Researcher: The target is a nuclear transport factor 2 family protein from Actinomycetes, possibly just one domain of it, and the binder is a nanobody, numbered sequentially along its chain.

Target sequence: MTPTEPTVRALVDAINAGDRDGFVARLAEDVTMSDDGSDHDPNEWIDREIFGSNGRMAVLSETDGGRGLVARFRNDAWGEMRTRWHFTVEDGKVRHFETGQA

Starting nanobody: QVQLVQSGGGLVQAGGSLRLSCAASVRDFSKYALGWYRQAPGKQRELVADILPNDKTFYADSGKGRFTISRDNAKNTVYLQMNRLKPEDTAVYYCHAYVPFSRAGEAWGQGTQVTVSS

The two are predicted to dock like this:
């Protein structure tokens, strides 16, 4: 499905297009992120898990006006997993995102 | 719980080489991303190198061409070979183990000092 929140939709589209610049354009300059409660540098994480490993994402459901997602995520290093995501969106930019096992 | 025990490090003159080792106590070692980070005084911890389960590697620009990450799944060990060391490589180096999207999260080694003198 297509996410209802426009900023989150743009991020998912960027993932599926392999478009790192489009993804980063939607992030605040001071963006933070976590993976199952562990803090990571967002640029290192997206390069490792998404853009450097051909990450792809199929959204299965959404919550919180499209800021929360359950998605089937796949990349070349780890295979396919059901994942949960939440994006904190301010002024059309993501300030923080978190992900983990669904 | 992954426990990571580091070895190697120490004092070396500029232009020299060191090899850092990190042994993991874990089942399914081959399924972890392994990495090395460093932290110099007054700076934030920064990535040096990662190696993924499919053996793809990532290197920070500061060590690219001089540093090589590798892993030995039979020994549950990851290595960082550091060549042509510079004084600016002086830092505490940390081994890191990680599985994305996992409640097991991440683990860090205890740190080892690398000091490069001129």
């Amino acid at each position: 499905m297509t996410p209802t929140e426009p900023t989150v939709r743009a991020l998912v589209d960027a993932i599926n297009a392999g478009d790192r610049d489009g993804f980063v354009a939607r992030l605040a300059e001071d963006v933070t992120m976590s993976d199952d409660g562990s803090d990571h540098d967002p640029n290192e994480w997206i390069d490792r898990e998404i853009f450097g490993s051909n990450g792809r994402m199929a959204v299965l459901s959404e919550t919180d006006g499209g800021r929360g997602l359950v998605a089937r995520f796949r990349n070349d290093a780890w295979g396919e997993m059901r994942t949960r995501w939440h994006f904190t969106v301010e002024d059309g930019k993501v300030r923080h995102f978190e992900t983990g096992q669904a | 719980q992954v426990q990571l025990v580091q070895s190697g490090g120490g004092l070396v003159q500029a232009g020299g080489s060191l090899r850092l080792s990190c042994a993991a106590s874990v089942r399914d070692f081959s399924k972890y991303a392994l990495g090395w980070y460093r932290q110099a005084p007054g700076k934030q911890r920064e990535l040096v190198a990662d190696i993924l389960p499919n053996d793809k590697t990532f290197y920070a620009d500061s060590g690219k061409g001089r540093f090589t990450i590798s892993r030995d799944n039979a020994k549950n060990t990851v290595y960082l070979q550091m060549n042509r060391l510079k004084p600016e490589d002086t830092a505490v180096y940390y081994c890191h183990a990680y599985v994305p999207f996992s409640r097991a999260g991440e683990a860090w080694g205890q740190g080892t000092q690398v000091t490069v003198s001129s």

Where is the site?

Modeller: It spans the target's helical residues Glu44, Trp45, Arg48 and Glu49, strand residues including Asp35, Phe73, Trp78 and Met81, and neighboring loops. All structures and binding effects here are computed estimates that experiments would have to confirm.

Researcher: What does tyrosine in place of the nanobody's Asp50, in CDR2, do?

Modeller: The mutant is predicted to bind much more tightly. Aspartate forms a salt bridge with the target's Arg48, whereas tyrosine packs against it, and the binder's Leu52 loses touch with that arginine. An aromatic ring may suit arginine's flat, charged end without aspartate's cost of shedding water. This becomes the current lead.

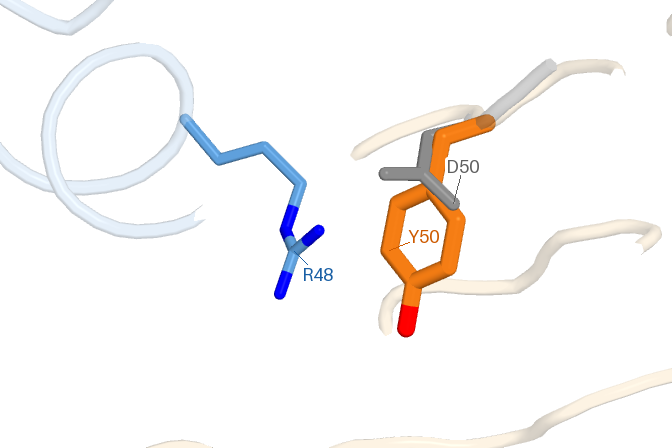
Tyrosine in place of Asp50 beside the target's Arg48, with the old side chain gray, the new one orange and target residues blue. Only one of the repeated predictions is pictured each time, with dashes for its possible hydrogen bonds; the text follows the consensus of the predictions, so the two can differ.

Researcher: And aspartate in place of Tyr98, in CDR3?

Modeller: That is expected to be a much weaker binder than the current lead. Tyrosine hydrogen-bonds to the target's Asp35 and Trp45 and lies against His40 and Trp45. The mutant has no reliable modelled placement, so repulsion from Asp35 is only a possible explanation.

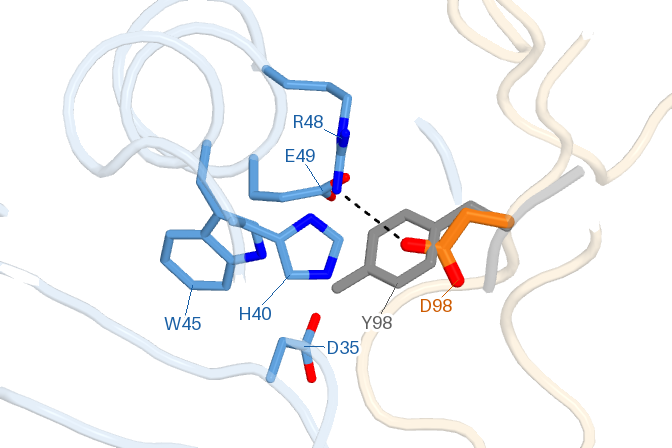
Aspartate in place of Tyr98, with the target's Asp35, His40, Trp45, Arg48 and Glu49.

Researcher: What about leucine in place of Pro100, also in CDR3?

Modeller: It is predicted to bind more tightly. Proline touches the target's Glu49 and Trp78; leucine keeps both and reaches Trp45 and Met81, probably filling this hydrophobic patch better. Nearby contacts shift too, with the binder's Leu52 regaining the target's Arg48. The current lead now carries Tyr50 and Leu100.

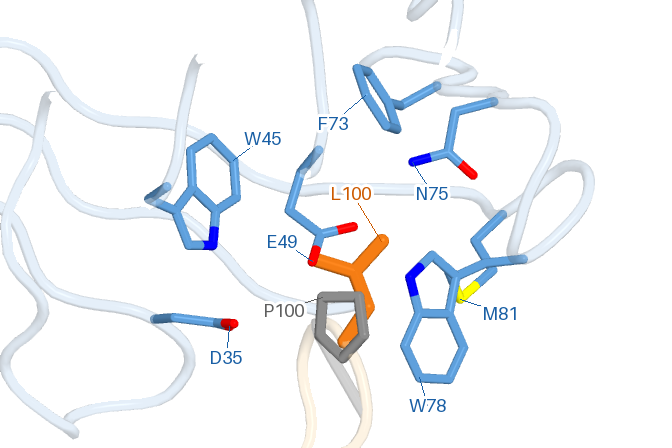
Leucine in place of Pro100, with target residues including Trp45, Glu49, Trp78 and Met81.

Researcher: Next door, how does glutamine in place of Phe101 fare?

Modeller: Much weaker binding is predicted. Phenylalanine nestles among the target's Trp45, Phe73, Met81, Thr83, Thr99 and Gly100, while its backbone hydrogen-bonds to Asp35. Glutamine adds hydrogen bonds to the target's Thr99, Gly100 and Gln101 but loses Trp45 and Phe73. Polar bonds apparently cannot replace that aromatic packing.

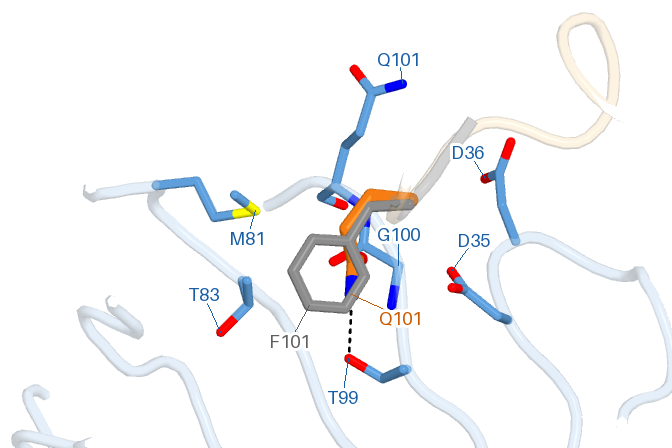
Glutamine in place of Phe101, with target residues including Met81, Thr99, Gly100 and Gln101.

Researcher: Suppose we have arginine in place of Tyr98?

Modeller: We would expect a much weaker binder. Arginine makes a salt bridge to the target's Asp35 and a hydrogen bond to His40, but gives up tyrosine's contacts with Trp45, Arg48 and Trp78. Since aspartate also fares poorly, either charge may be costly among the target's mixed charges here.

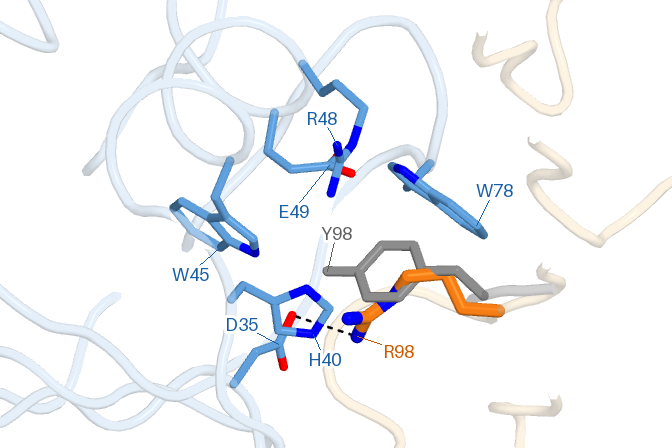
Arginine in place of Tyr98, with target residues including Asp35, His40 and Arg48.

Researcher: What happens with isoleucine in place of Phe101?

Modeller: This mutant is predicted to bind far more weakly. It has no dependable pose, so contacts cannot explain the result. Isoleucine is hydrophobic, but it branches close to the backbone and may fit badly where the flat ring sits.

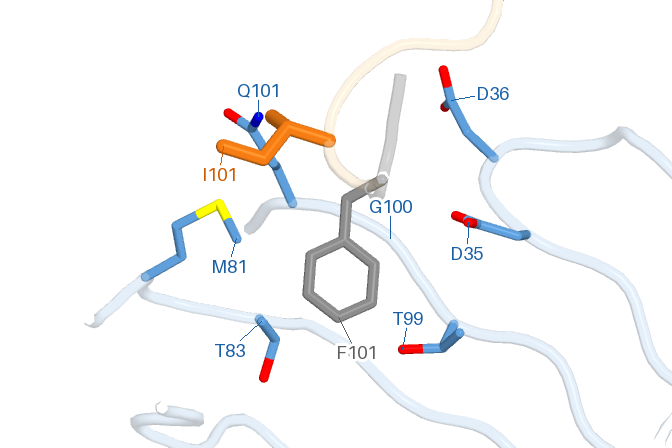
Isoleucine in place of Phe101, laid onto the current lead's pose, with target residues including Asp35, Met81 and Thr83.

Researcher: And leucine in place of Phe101?

Modeller: It is expected to be a weaker binder, though the drop is smaller than with isoleucine or glutamine. Leucine keeps the backbone bond to the target's Asp35 and the packing on Met81, Thr83, Thr99 and Gly100, but misses Trp45 and Phe73. The pocket seems to need a ring's reach as well as nonpolar character.

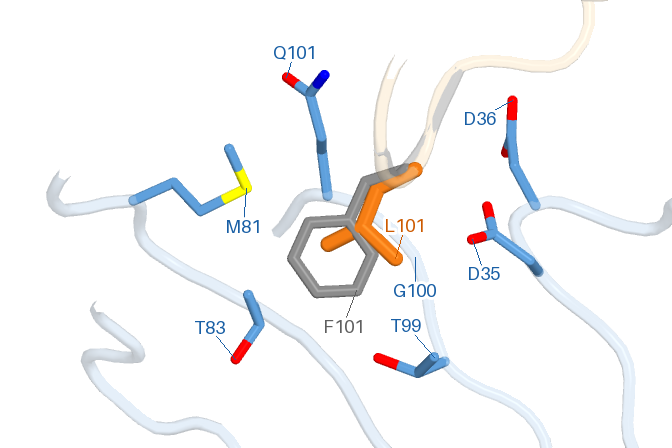
Leucine in place of Phe101, with target residues including Met81, Thr83, Thr99 and Gly100.

Researcher: Further along CDR3, what about aspartate in place of Glu106?

Modeller: The mutant is predicted to bind more weakly. Both acids hydrogen-bond to the target's Ser38, and aspartate also presses against it. Meanwhile the binder's Tyr98 switches its hydrogen bonds from the target's Asp35 and Trp45 to Arg48 and Glu49. The shorter side chain may pull the loop out of position.

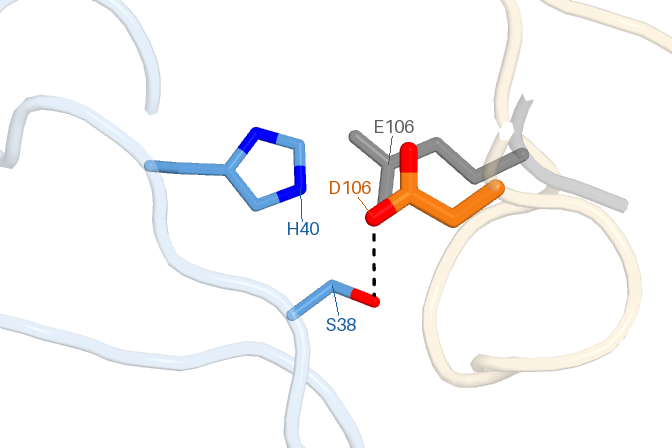
Aspartate in place of Glu106, with the target's Ser38 and His40.

Researcher: How does leucine in place of Val99, in the same loop, compare?

Modeller: A weaker binder is expected. Either residue rests on the target's Trp78, but the binder's Tyr98 loses its contact with that ring, while Arg103 gains a salt bridge to the target's Asp36. These mixed changes give no clear cause.

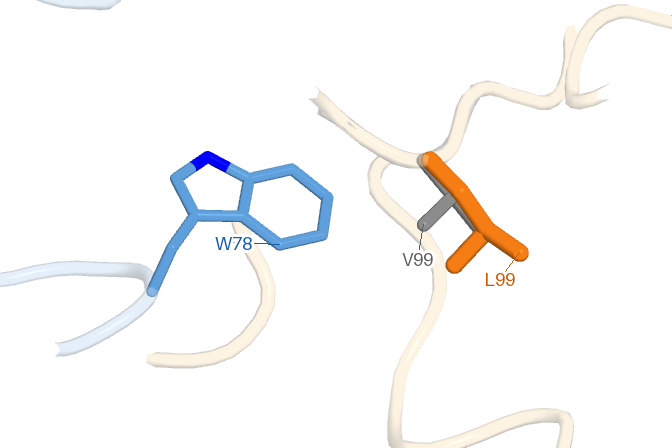
Leucine in place of Val99, beside the target's Trp78.

Researcher: In CDR1, what does serine in place of Ala33 do?

Modeller: Predicted binding is about the same. Serine touches the target's Trp78 as alanine does, and its hydroxyl adds no hydrogen bond to the target. Either small residue seems to fit, and the current lead keeps alanine.

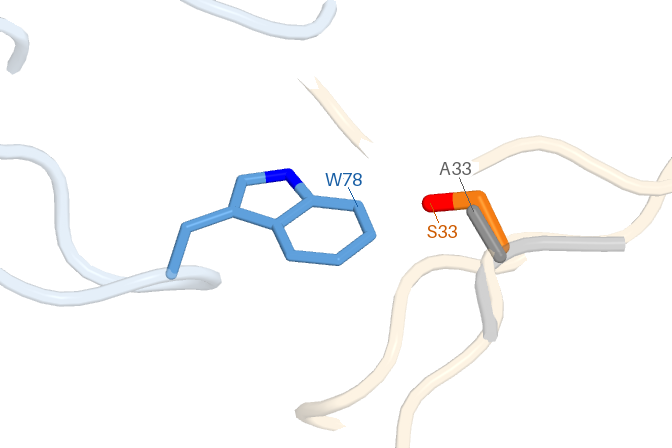
Serine in place of Ala33, beside the target's Trp78.

Researcher: What about tyrosine in place of Phe58, by CDR2?

Modeller: That mutant is predicted to bind more weakly. The ring still lies against the target's Arg48 and Gly52, and tyrosine adds hydrogen bonds to Ser53 and the Gly52 backbone. However, the binder's Leu52, Asn54 and Tyr98 lose contacts with the target's Arg48, Asp76 and Asp35, respectively. Accommodating the hydroxyl may displace those neighbors.

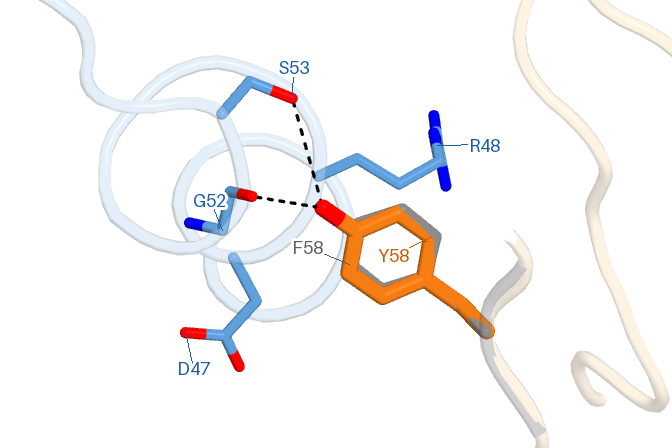
Tyrosine in place of Phe58, with the target's Asp47, Arg48, Gly52 and Ser53.

Researcher: And glutamate in place of Tyr50?

Modeller: It is expected to be a much weaker binder. Glutamate both packs on the target's Arg48 and forms a salt bridge with it, but the binder's Tyr37 and Tyr98 lose hydrogen bonds to the target's Glu44 and Asp35. Together with the original aspartate, this suggests the position prefers a ring to an acid.

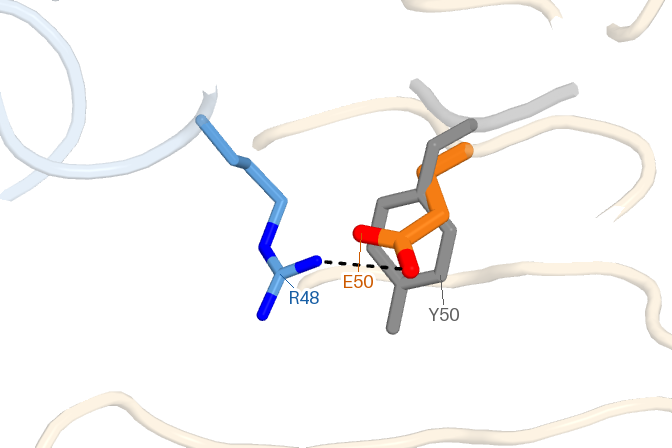
Glutamate in place of Tyr50, beside the target's Arg48.

Researcher: Back in CDR3, what about arginine in place of Ser102?

Modeller: Weaker binding is the prediction. Serine only grazes the target's Asp35 and Asp36, and arginine merely brushes Asp36, forming no salt bridge. The contacts do not readily explain the drop.

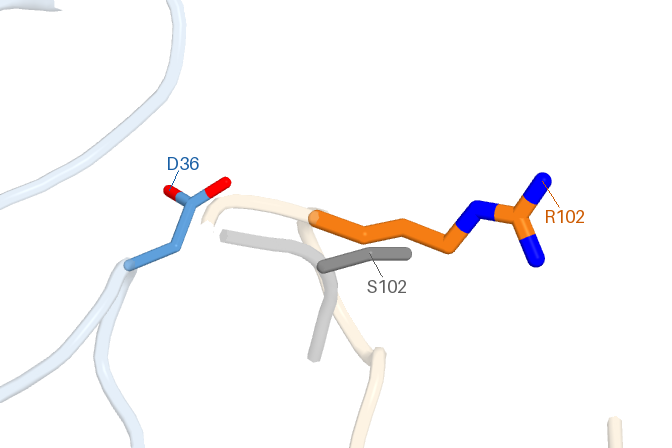
Arginine in place of Ser102, near the target's Asp36.

Researcher: How does arginine in place of Leu52, in CDR2, fare?

Modeller: It is predicted to bind much more weakly. Leucine sits against the target's Arg48 and Ala77, while the mutant cannot be placed with confidence. A long, positive side chain beside Arg48 could bring both crowding and repulsion.

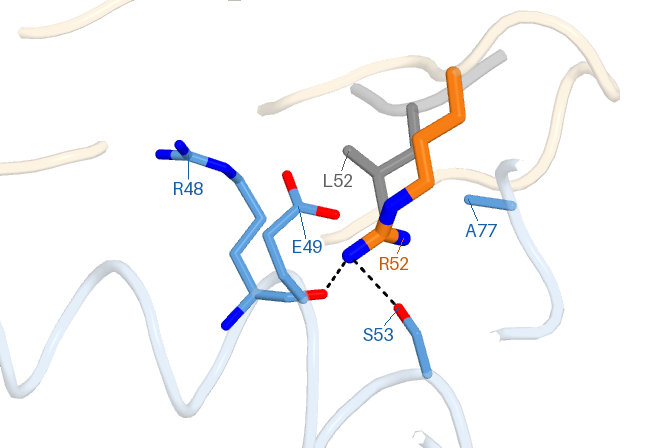
Arginine in place of Leu52, with the target's Arg48, Glu49, Ser53 and Ala77.

Researcher: What does serine in place of Tyr98 do?

Modeller: The mutant is expected to bind about as well as the current lead, which keeps tyrosine. Serine gives up the hydrogen bonds and packing, and only skims the target's Trp78. Tyrosine's contacts therefore seem dispensable, and the losses with aspartate and arginine more likely reflect their charge than the missing ring.

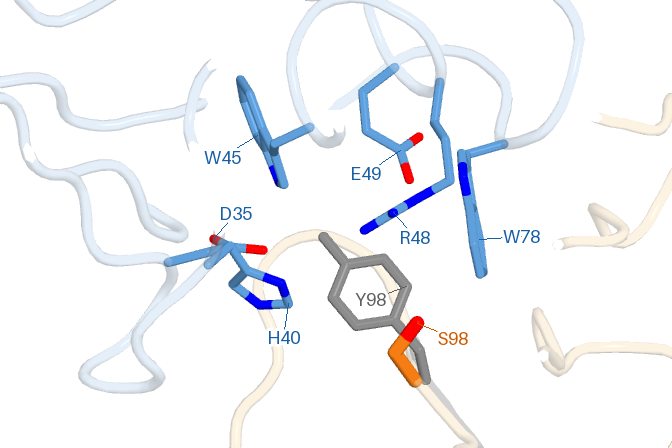
Serine in place of Tyr98, with target residues including Asp35, Trp45 and Trp78.

Researcher: And tryptophan in place of Phe58?

Modeller: A much weaker binder is expected. Tryptophan loses phenylalanine's packing on the target's Arg48 and Gly52 and just grazes Asp47, while the binder's Tyr98 changes hydrogen-bond partners. As with tyrosine, anything larger than phenylalanine seems hard to accommodate.

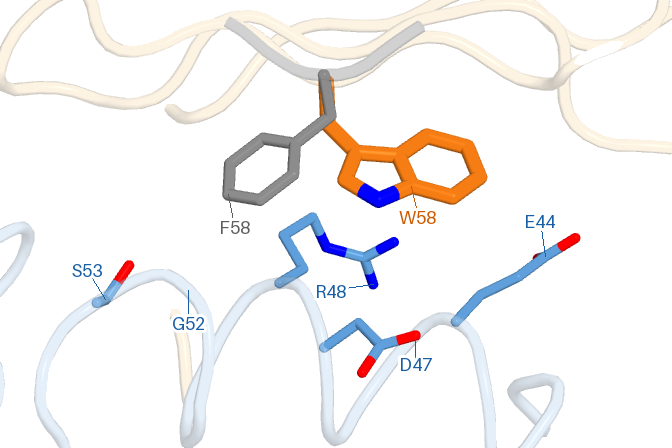
Tryptophan in place of Phe58, with target residues including Asp47, Arg48 and Gly52.

Researcher: Which design comes out best overall?

Modeller: The one with tyrosine in place of Asp50 and leucine in place of Pro100. It is predicted to bind much more tightly than the starting nanobody, with a confidently modelled interface.

Final sequence: QVQLVQSGGGLVQAGGSLRLSCAASVRDFSKYALGWYRQAPGKQRELVAYILPNDKTFYADSGKGRFTISRDNAKNTVYLQMNRLKPEDTAVYYCHAYVLFSRAGEAWGQGTQVTVSS

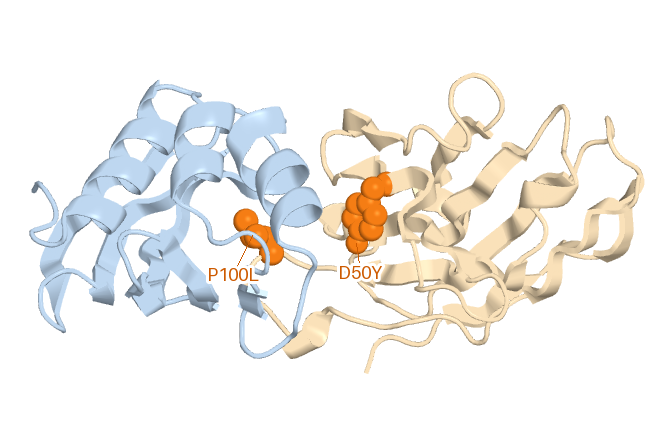
The whole final complex, with the target pale blue, the binder pale orange and the changed side chains as orange spheres.

Researcher: So what does this target want from a binder?

Modeller: The predictions favor nonpolar and aromatic packing in two areas. In CDR3, the binder's Leu100 covers the target's Trp45, Trp78 and Met81, while Phe101 reaches Trp45 and Phe73, which its aliphatic and polar replacements are not seen to do. Around the target's Arg48, they favor the binder's Tyr50, Leu52 and Phe58. Binder position 98 accepts neutral tyrosine or serine, position 33 accepts alanine or serine, and Val99, Ser102 and Glu106 are preferred over the replacements tried.

They argue against acids at binder position 50, arginine at 52, either charge at 98 and larger rings at 58. An added salt bridge or hydrogen bond is not enough to improve predicted binding here when it costs packing or disturbs neighboring contacts.